Side-chain fit in a minibinder for ribosomal protein S9

A surface that mixes small hydrophobic side chains with hydroxyl groups and positive charges poses a problem of balance: a binder must cover the nonpolar parts without crowding them or stranding polar groups away from water. Such a surface occurs on 30S ribosomal protein S9 from the Microgenomates group, the target here. All structures and outcomes below are computational predictions, and none comes from an assay.

The target sequence is: MPVKLTLMASTSSNRKIDKIIAAAIGRRKTSVASVRLFSGTGEMTVNGKPISQYFPGPVAKTRYLLPFVTSAVSKYTASIKVHGGGLYGQLDAAVLGLSRALVAAGDKFKSPLRQAGLLTRDSRTRQRRMIGMGGKARRKRQSPKR

The starting binder sequence is: HHHHEHYSEEERRLALRDVRIALRHFRKNRKEFPGEKYEEALRRIEAYAEALERGGSADTQLSLMEEGFRALQ

The 73-residue binder lays three helices against the target stretch from P58 to S74, with its first helix also reaching target Q115 and A116. Each variant is made from the current lead, initially this starting design.

For the binder substitution F69L, the predicted binding outlook is strongly positive. In the third helix, phenylalanine spreads over target F68, V69, A72, V73 and S74, whereas leucine rests on V69 and makes a backbone hydrogen bond with S74. Binder A22 gains target T70 and binder N29 gains target A72, although binder D18 loses its salt bridge to target R63. The smaller side chain may let the helices settle more closely. This variant becomes the current lead.

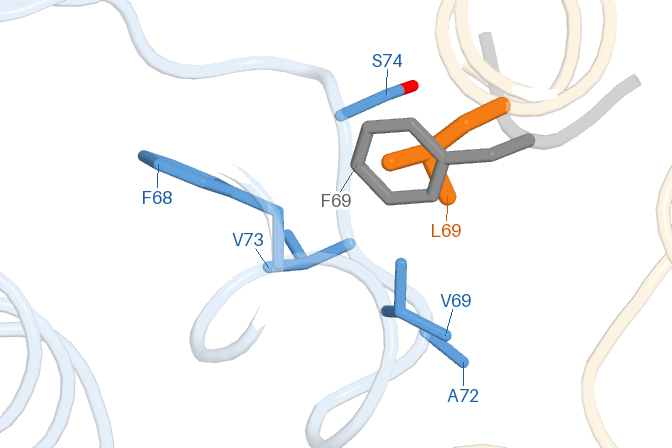
F69L beside target F68, V69, A72, V73 and S74, with the old side chain in gray, the new one in orange and target residues in blue. Throughout, dashed lines are the polar contacts of just the one model drawn; the text counts only contacts that most of the models share.

Relative to the current lead, L69G seems to strongly disfavor complex formation in the model. The binder can no longer be placed reliably. Glycine removes the side chain covering target V69 and tends to destabilize helices, so the benefit of leucine probably involves more than reduced bulk.

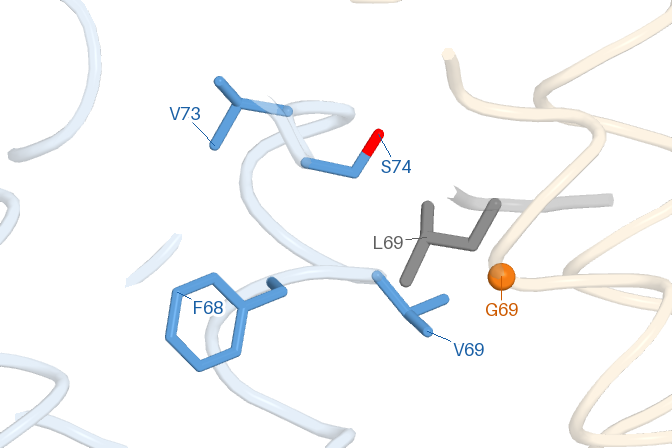
L69G with target F68, V69, V73 and S74.

With R13Q, A15F and D18E together, binding is expected to fall sharply. In the first helix, position 13 stays clear of the target, and E18 keeps the aspartate's contact with target L66. A15 only grazes target T62, but F15 lies against T62, R63 and L66. The binder shifts, and its H25 and N29 lose target T70 and A72. The ring may act as a wedge, though its effect is not isolated.

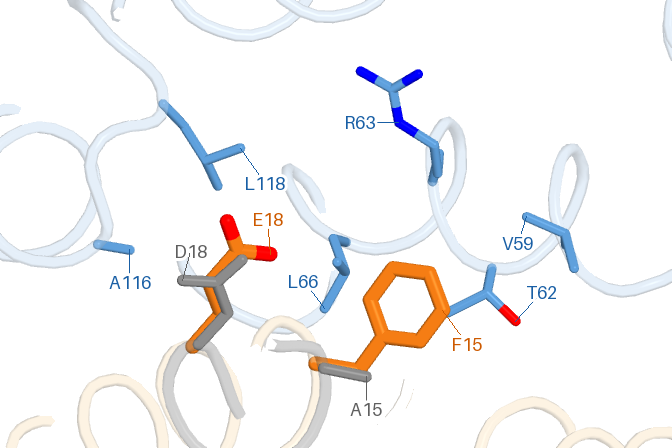
A15F and D18E near target V59, T62, R63 and L66, with the old binder laid onto the new pose.

The binder is next changed by F26H, Y48H and L69Y, and a large predicted impairment follows. No dependable arrangement emerges. In the current lead, F26 covers target V69 and A72, Y48 in the second helix hydrogen-bonds to target T62, and L69 also meets V69. More polar rings may suit the valine poorly, and histidine may fall short of the threonine.

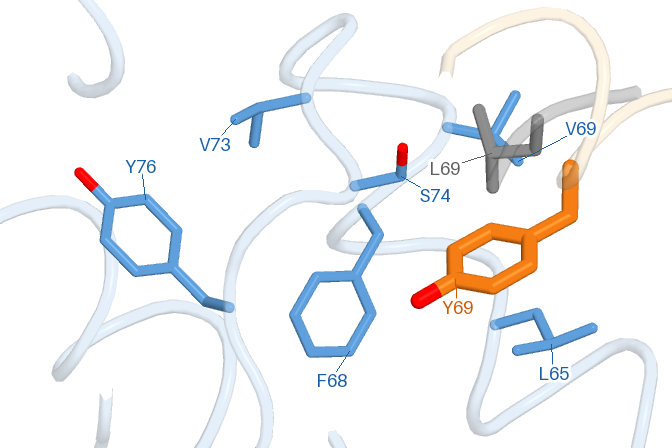
L69Y with target L65, F68, V69, V73, S74 and Y76.

For R17W, L62E and R70H, the predicted outlook is strongly negative, and the binder's position is uncertain. Previously, binder R17 touches target R126, L62 in the third helix rests on target P58 and K61, and R70 hydrogen-bonds to the backbone of target T41. Glutamate could in principle pair with K61, but it is a poor cover for proline. The three effects cannot be separated.

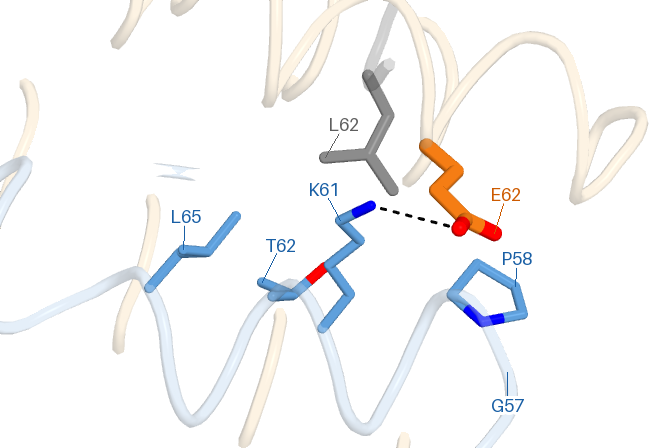
L62E with target G57, P58, K61, T62 and L65.

H25L appears to weigh heavily against the modelled complex, leaving no trustworthy binding geometry. The first-helix histidine sits among target T70, P112 and Q115. Its flat, polar ring plausibly suits this partly polar patch better than a branched hydrocarbon does.

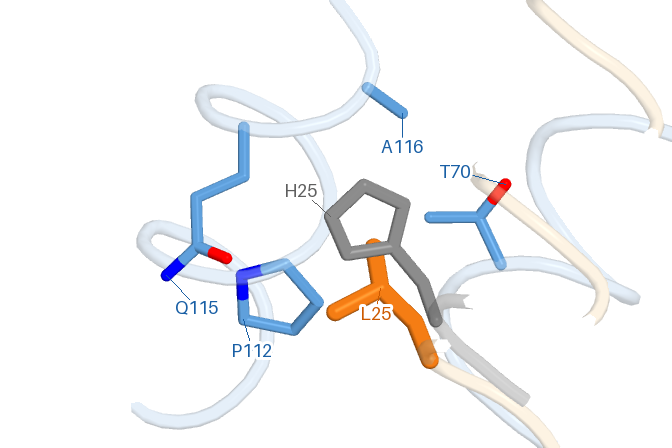
H25L with target T70, P112, Q115 and A116.

Once L62I is introduced, binding is expected to drop far below that of the current lead. Isoleucine keeps leucine's contacts with target P58 and K61 and adds T62. Target L65 gains binder M65 and L69 but loses binder E66. These contacts do not explain so large a loss, although branching next to the backbone may alter how the third helix sits.

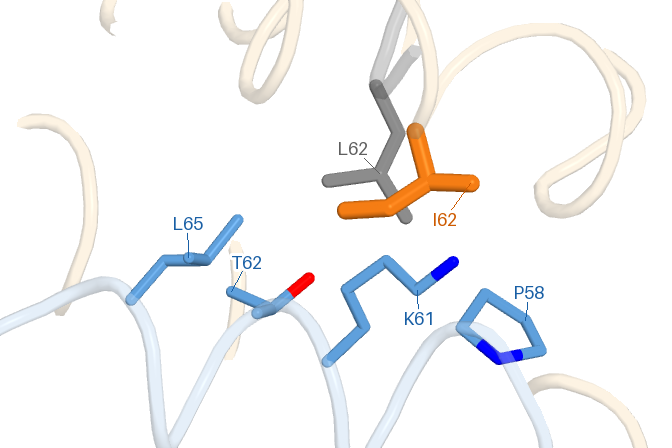
L62I with target P58, K61, T62 and L65.

The combination of E11H, R17Q and L62T brings a large predicted impairment. In the first helix, position 11 loses its hold on target V59 and position 17 on target R126. T62 on the binder still meets target P58 and K61, but binder Q73 loses its backbone hydrogen bond with target S74. Threonine branches as isoleucine does and may share its drawback, though the lost contacts could matter as much.

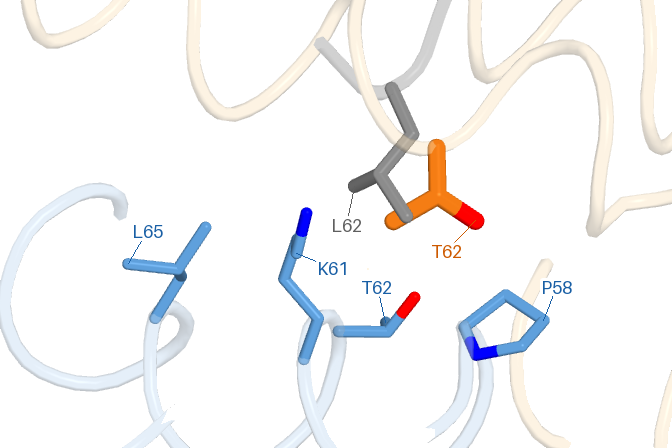
L62T with target P58, K61, T62 and L65.

For R17M, A22G and E66P, the computed outlook is much poorer. Binder M17 no longer reaches target R126, and G22 only brushes the V69 and T70 side chains that alanine fits against. In the third helix, P66 touches target K61 and L65 but cannot keep glutamate's salt bridge to K61. Glycine and proline may also weaken both helices.

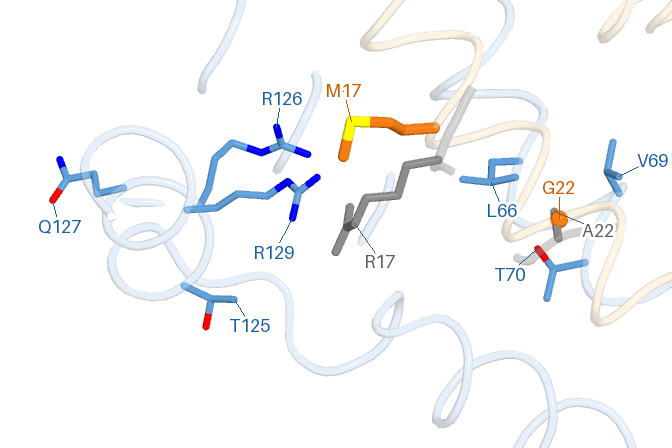
A22G and R17M near target L66, V69, T70 and R126.

Together, V19L, H25Q and L69I seem to strongly disfavor the predicted complex. Binder L19 presses on target T62 and L66, which valine scarcely reaches. Q25 retains target T70 and P112 and hydrogen-bonds to Q115, while I69 adds target L65 and F68. However, the binder moves, and its E11 trades target V59 for Y88. The extra contacts may come at the expense of the overall fit.

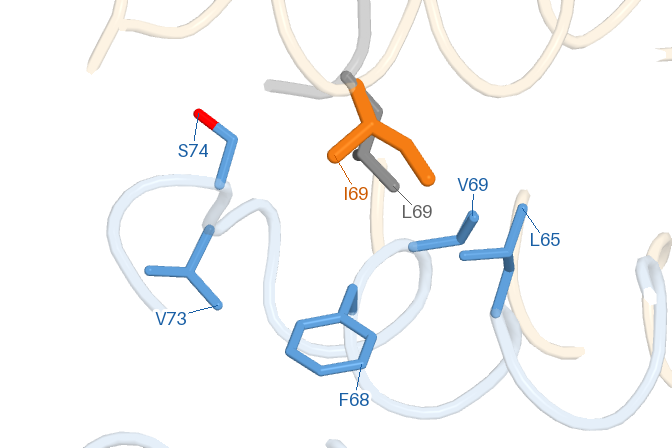
L69I with target L65, F68, V69, V73 and S74.

With L62Y alone, binding is expected to decrease greatly, and the model finds no convincing placement. The space that leucine fills against target P58 and K61 may not accept a long, rigid ring. Taken with L62I, this suggests a demand for a particular shape.

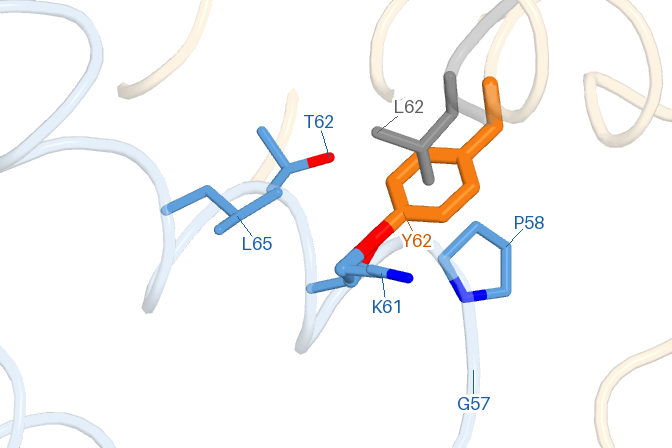
L62Y with target G57, P58, K61, T62 and L65.

The substitutions I45M, D59G and L72Q lead to a large predicted impairment. In the second helix, M45 keeps isoleucine's contact with target V69 and adds T70. In the third, G59 loses a marginal contact with target P58, and Q72 barely reaches the target A72 that leucine covers. The binder shifts, its I21 and A22 leaving target A116 and V69. The salt bridge from binder D18 to target R63 returns, but apparently cannot make up for the disturbed packing.

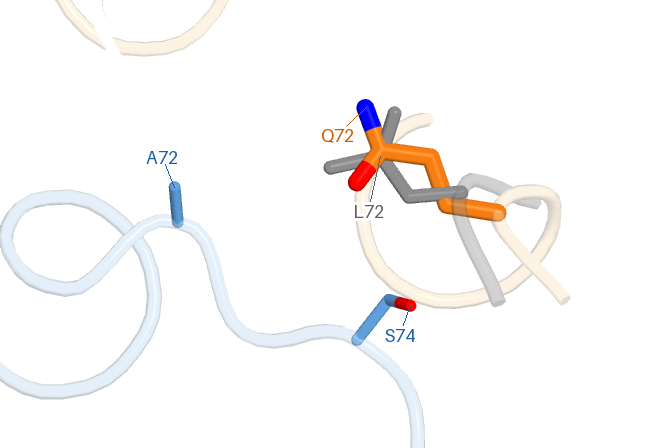
L72Q with target A72 and S74.

For E11M, the predicted outlook is strongly negative. Methionine keeps glutamate's contact with target V59 and adds Y88, so the contacts offer no explanation. Removing a negative charge from the binder could be costly against so basic a target.

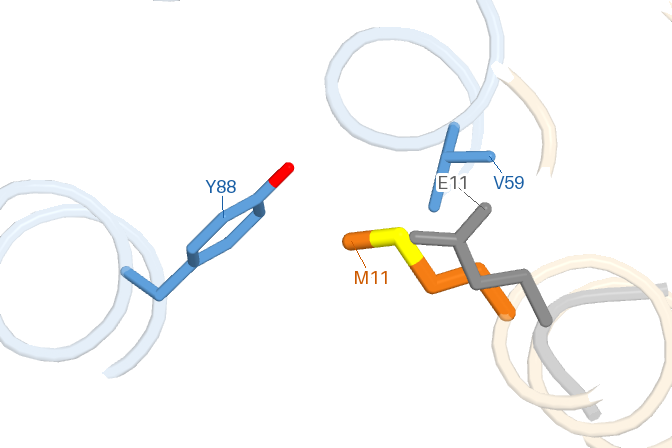
E11M with target V59 and Y88.

R13K, F26W and L62P appear to work strongly against the modelled complex, which has no reliable geometry. Binder R13 has no lasting target contact to lose. Tryptophan may crowd target V69 and A72 where phenylalanine fits, and proline may distort the third helix where leucine meets target P58 and K61.

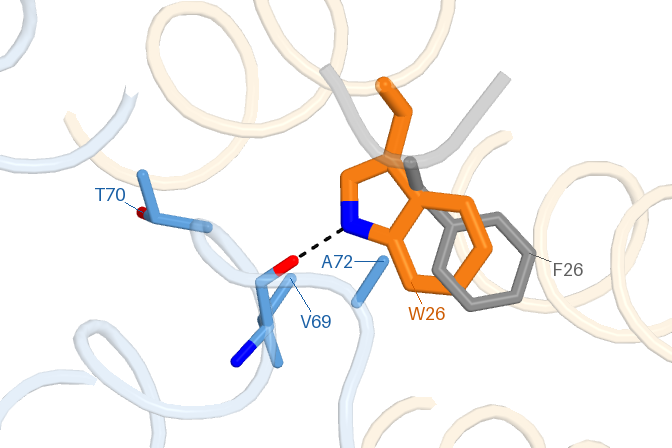
F26W with target V69, T70 and A72.

After D18S, binding is expected to decrease steeply. The binder's aspartate lies against target L66, whereas serine only skims T62, R63 and L66. Reduced packing and the loss of negative charge near R63 are both plausible causes, even though the current lead has no salt bridge there.

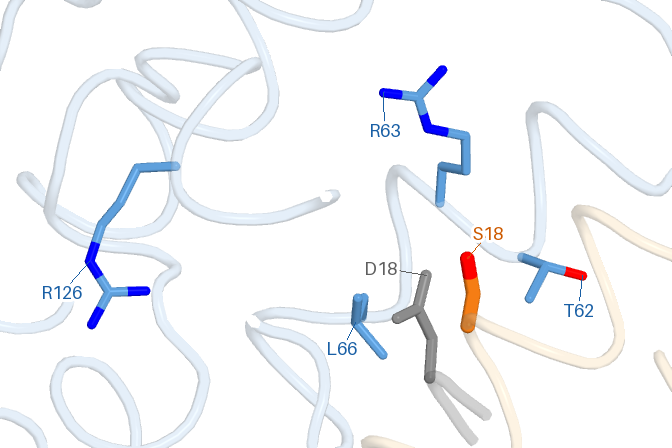
D18S with target T62, R63, L66 and R126.

The binder is changed by Y7F, N29Y and D59H, and a clear predicted enhancement follows. In the loop before the first helix, F7 keeps tyrosine's contacts with target P58 and V59, and binder H59, like aspartate, hardly touches P58. Binder Y29 extends asparagine's contact with target A72 to S71. Wider coverage of this edge may help, but no substitution can be credited alone. All three are carried forward.

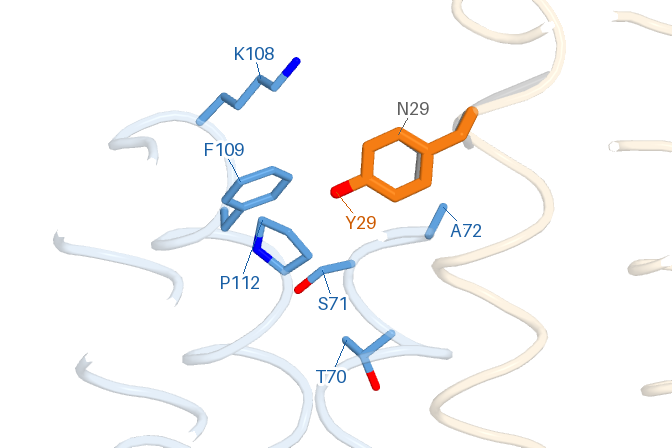
N29Y with target T70, S71, A72, K108, F109 and P112.

The best design overall therefore combines F69L with Y7F, N29Y and D59H. It has a confidently modelled interface and is predicted to bind far better than the starting design.

Its sequence is: HHHHEHFSEEERRLALRDVRIALRHFRKYRKEFPGEKYEEALRRIEAYAEALERGGSAHTQLSLMEEGLRALQ

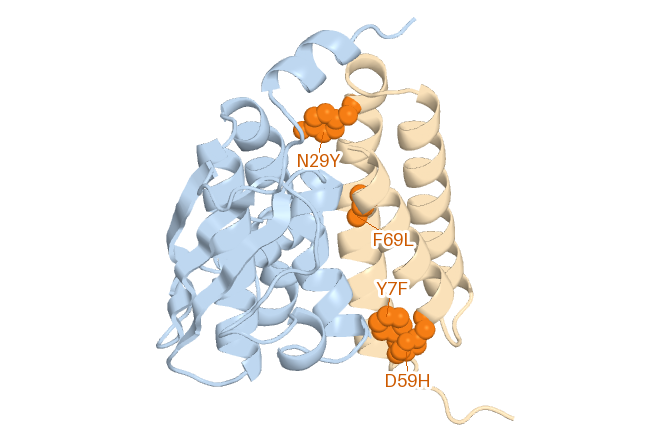
The final complex, with the target in pale blue, the binder in pale orange and side chains that differ from the start as orange spheres.

The predictions favor a closely fitted hydrophobic center over target V69 and A72, supplied by binder A22, F26, I45, M65, L69 and L72. Position 69 does best with leucine, ahead of both phenylalanine and glycine. Toward target P58, V59 and K61, leucine is preferred at binder position 62, with an aromatic ring at 7 nearby. An aromatic residue at 29 is compatible with the opposite edge.

Around this center, the predictions favor keeping the binder's polar residues: histidine at 25 against target T70, P112 and Q115, glutamate at 11 and aspartate at 18. The best design also retains the hydrogen bond from binder Y48 to target T62 and the salt bridge from binder E66 to target K61, though neither is tested alone. The changes to avoid are isoleucine or tyrosine at 62, hydrophobic replacements such as H25L and E11M and, less certainly, added bulk at 15, 19 or 26 and glycine or proline within the helices. On this target, additional contacts alone are a poor guide to predicted binding.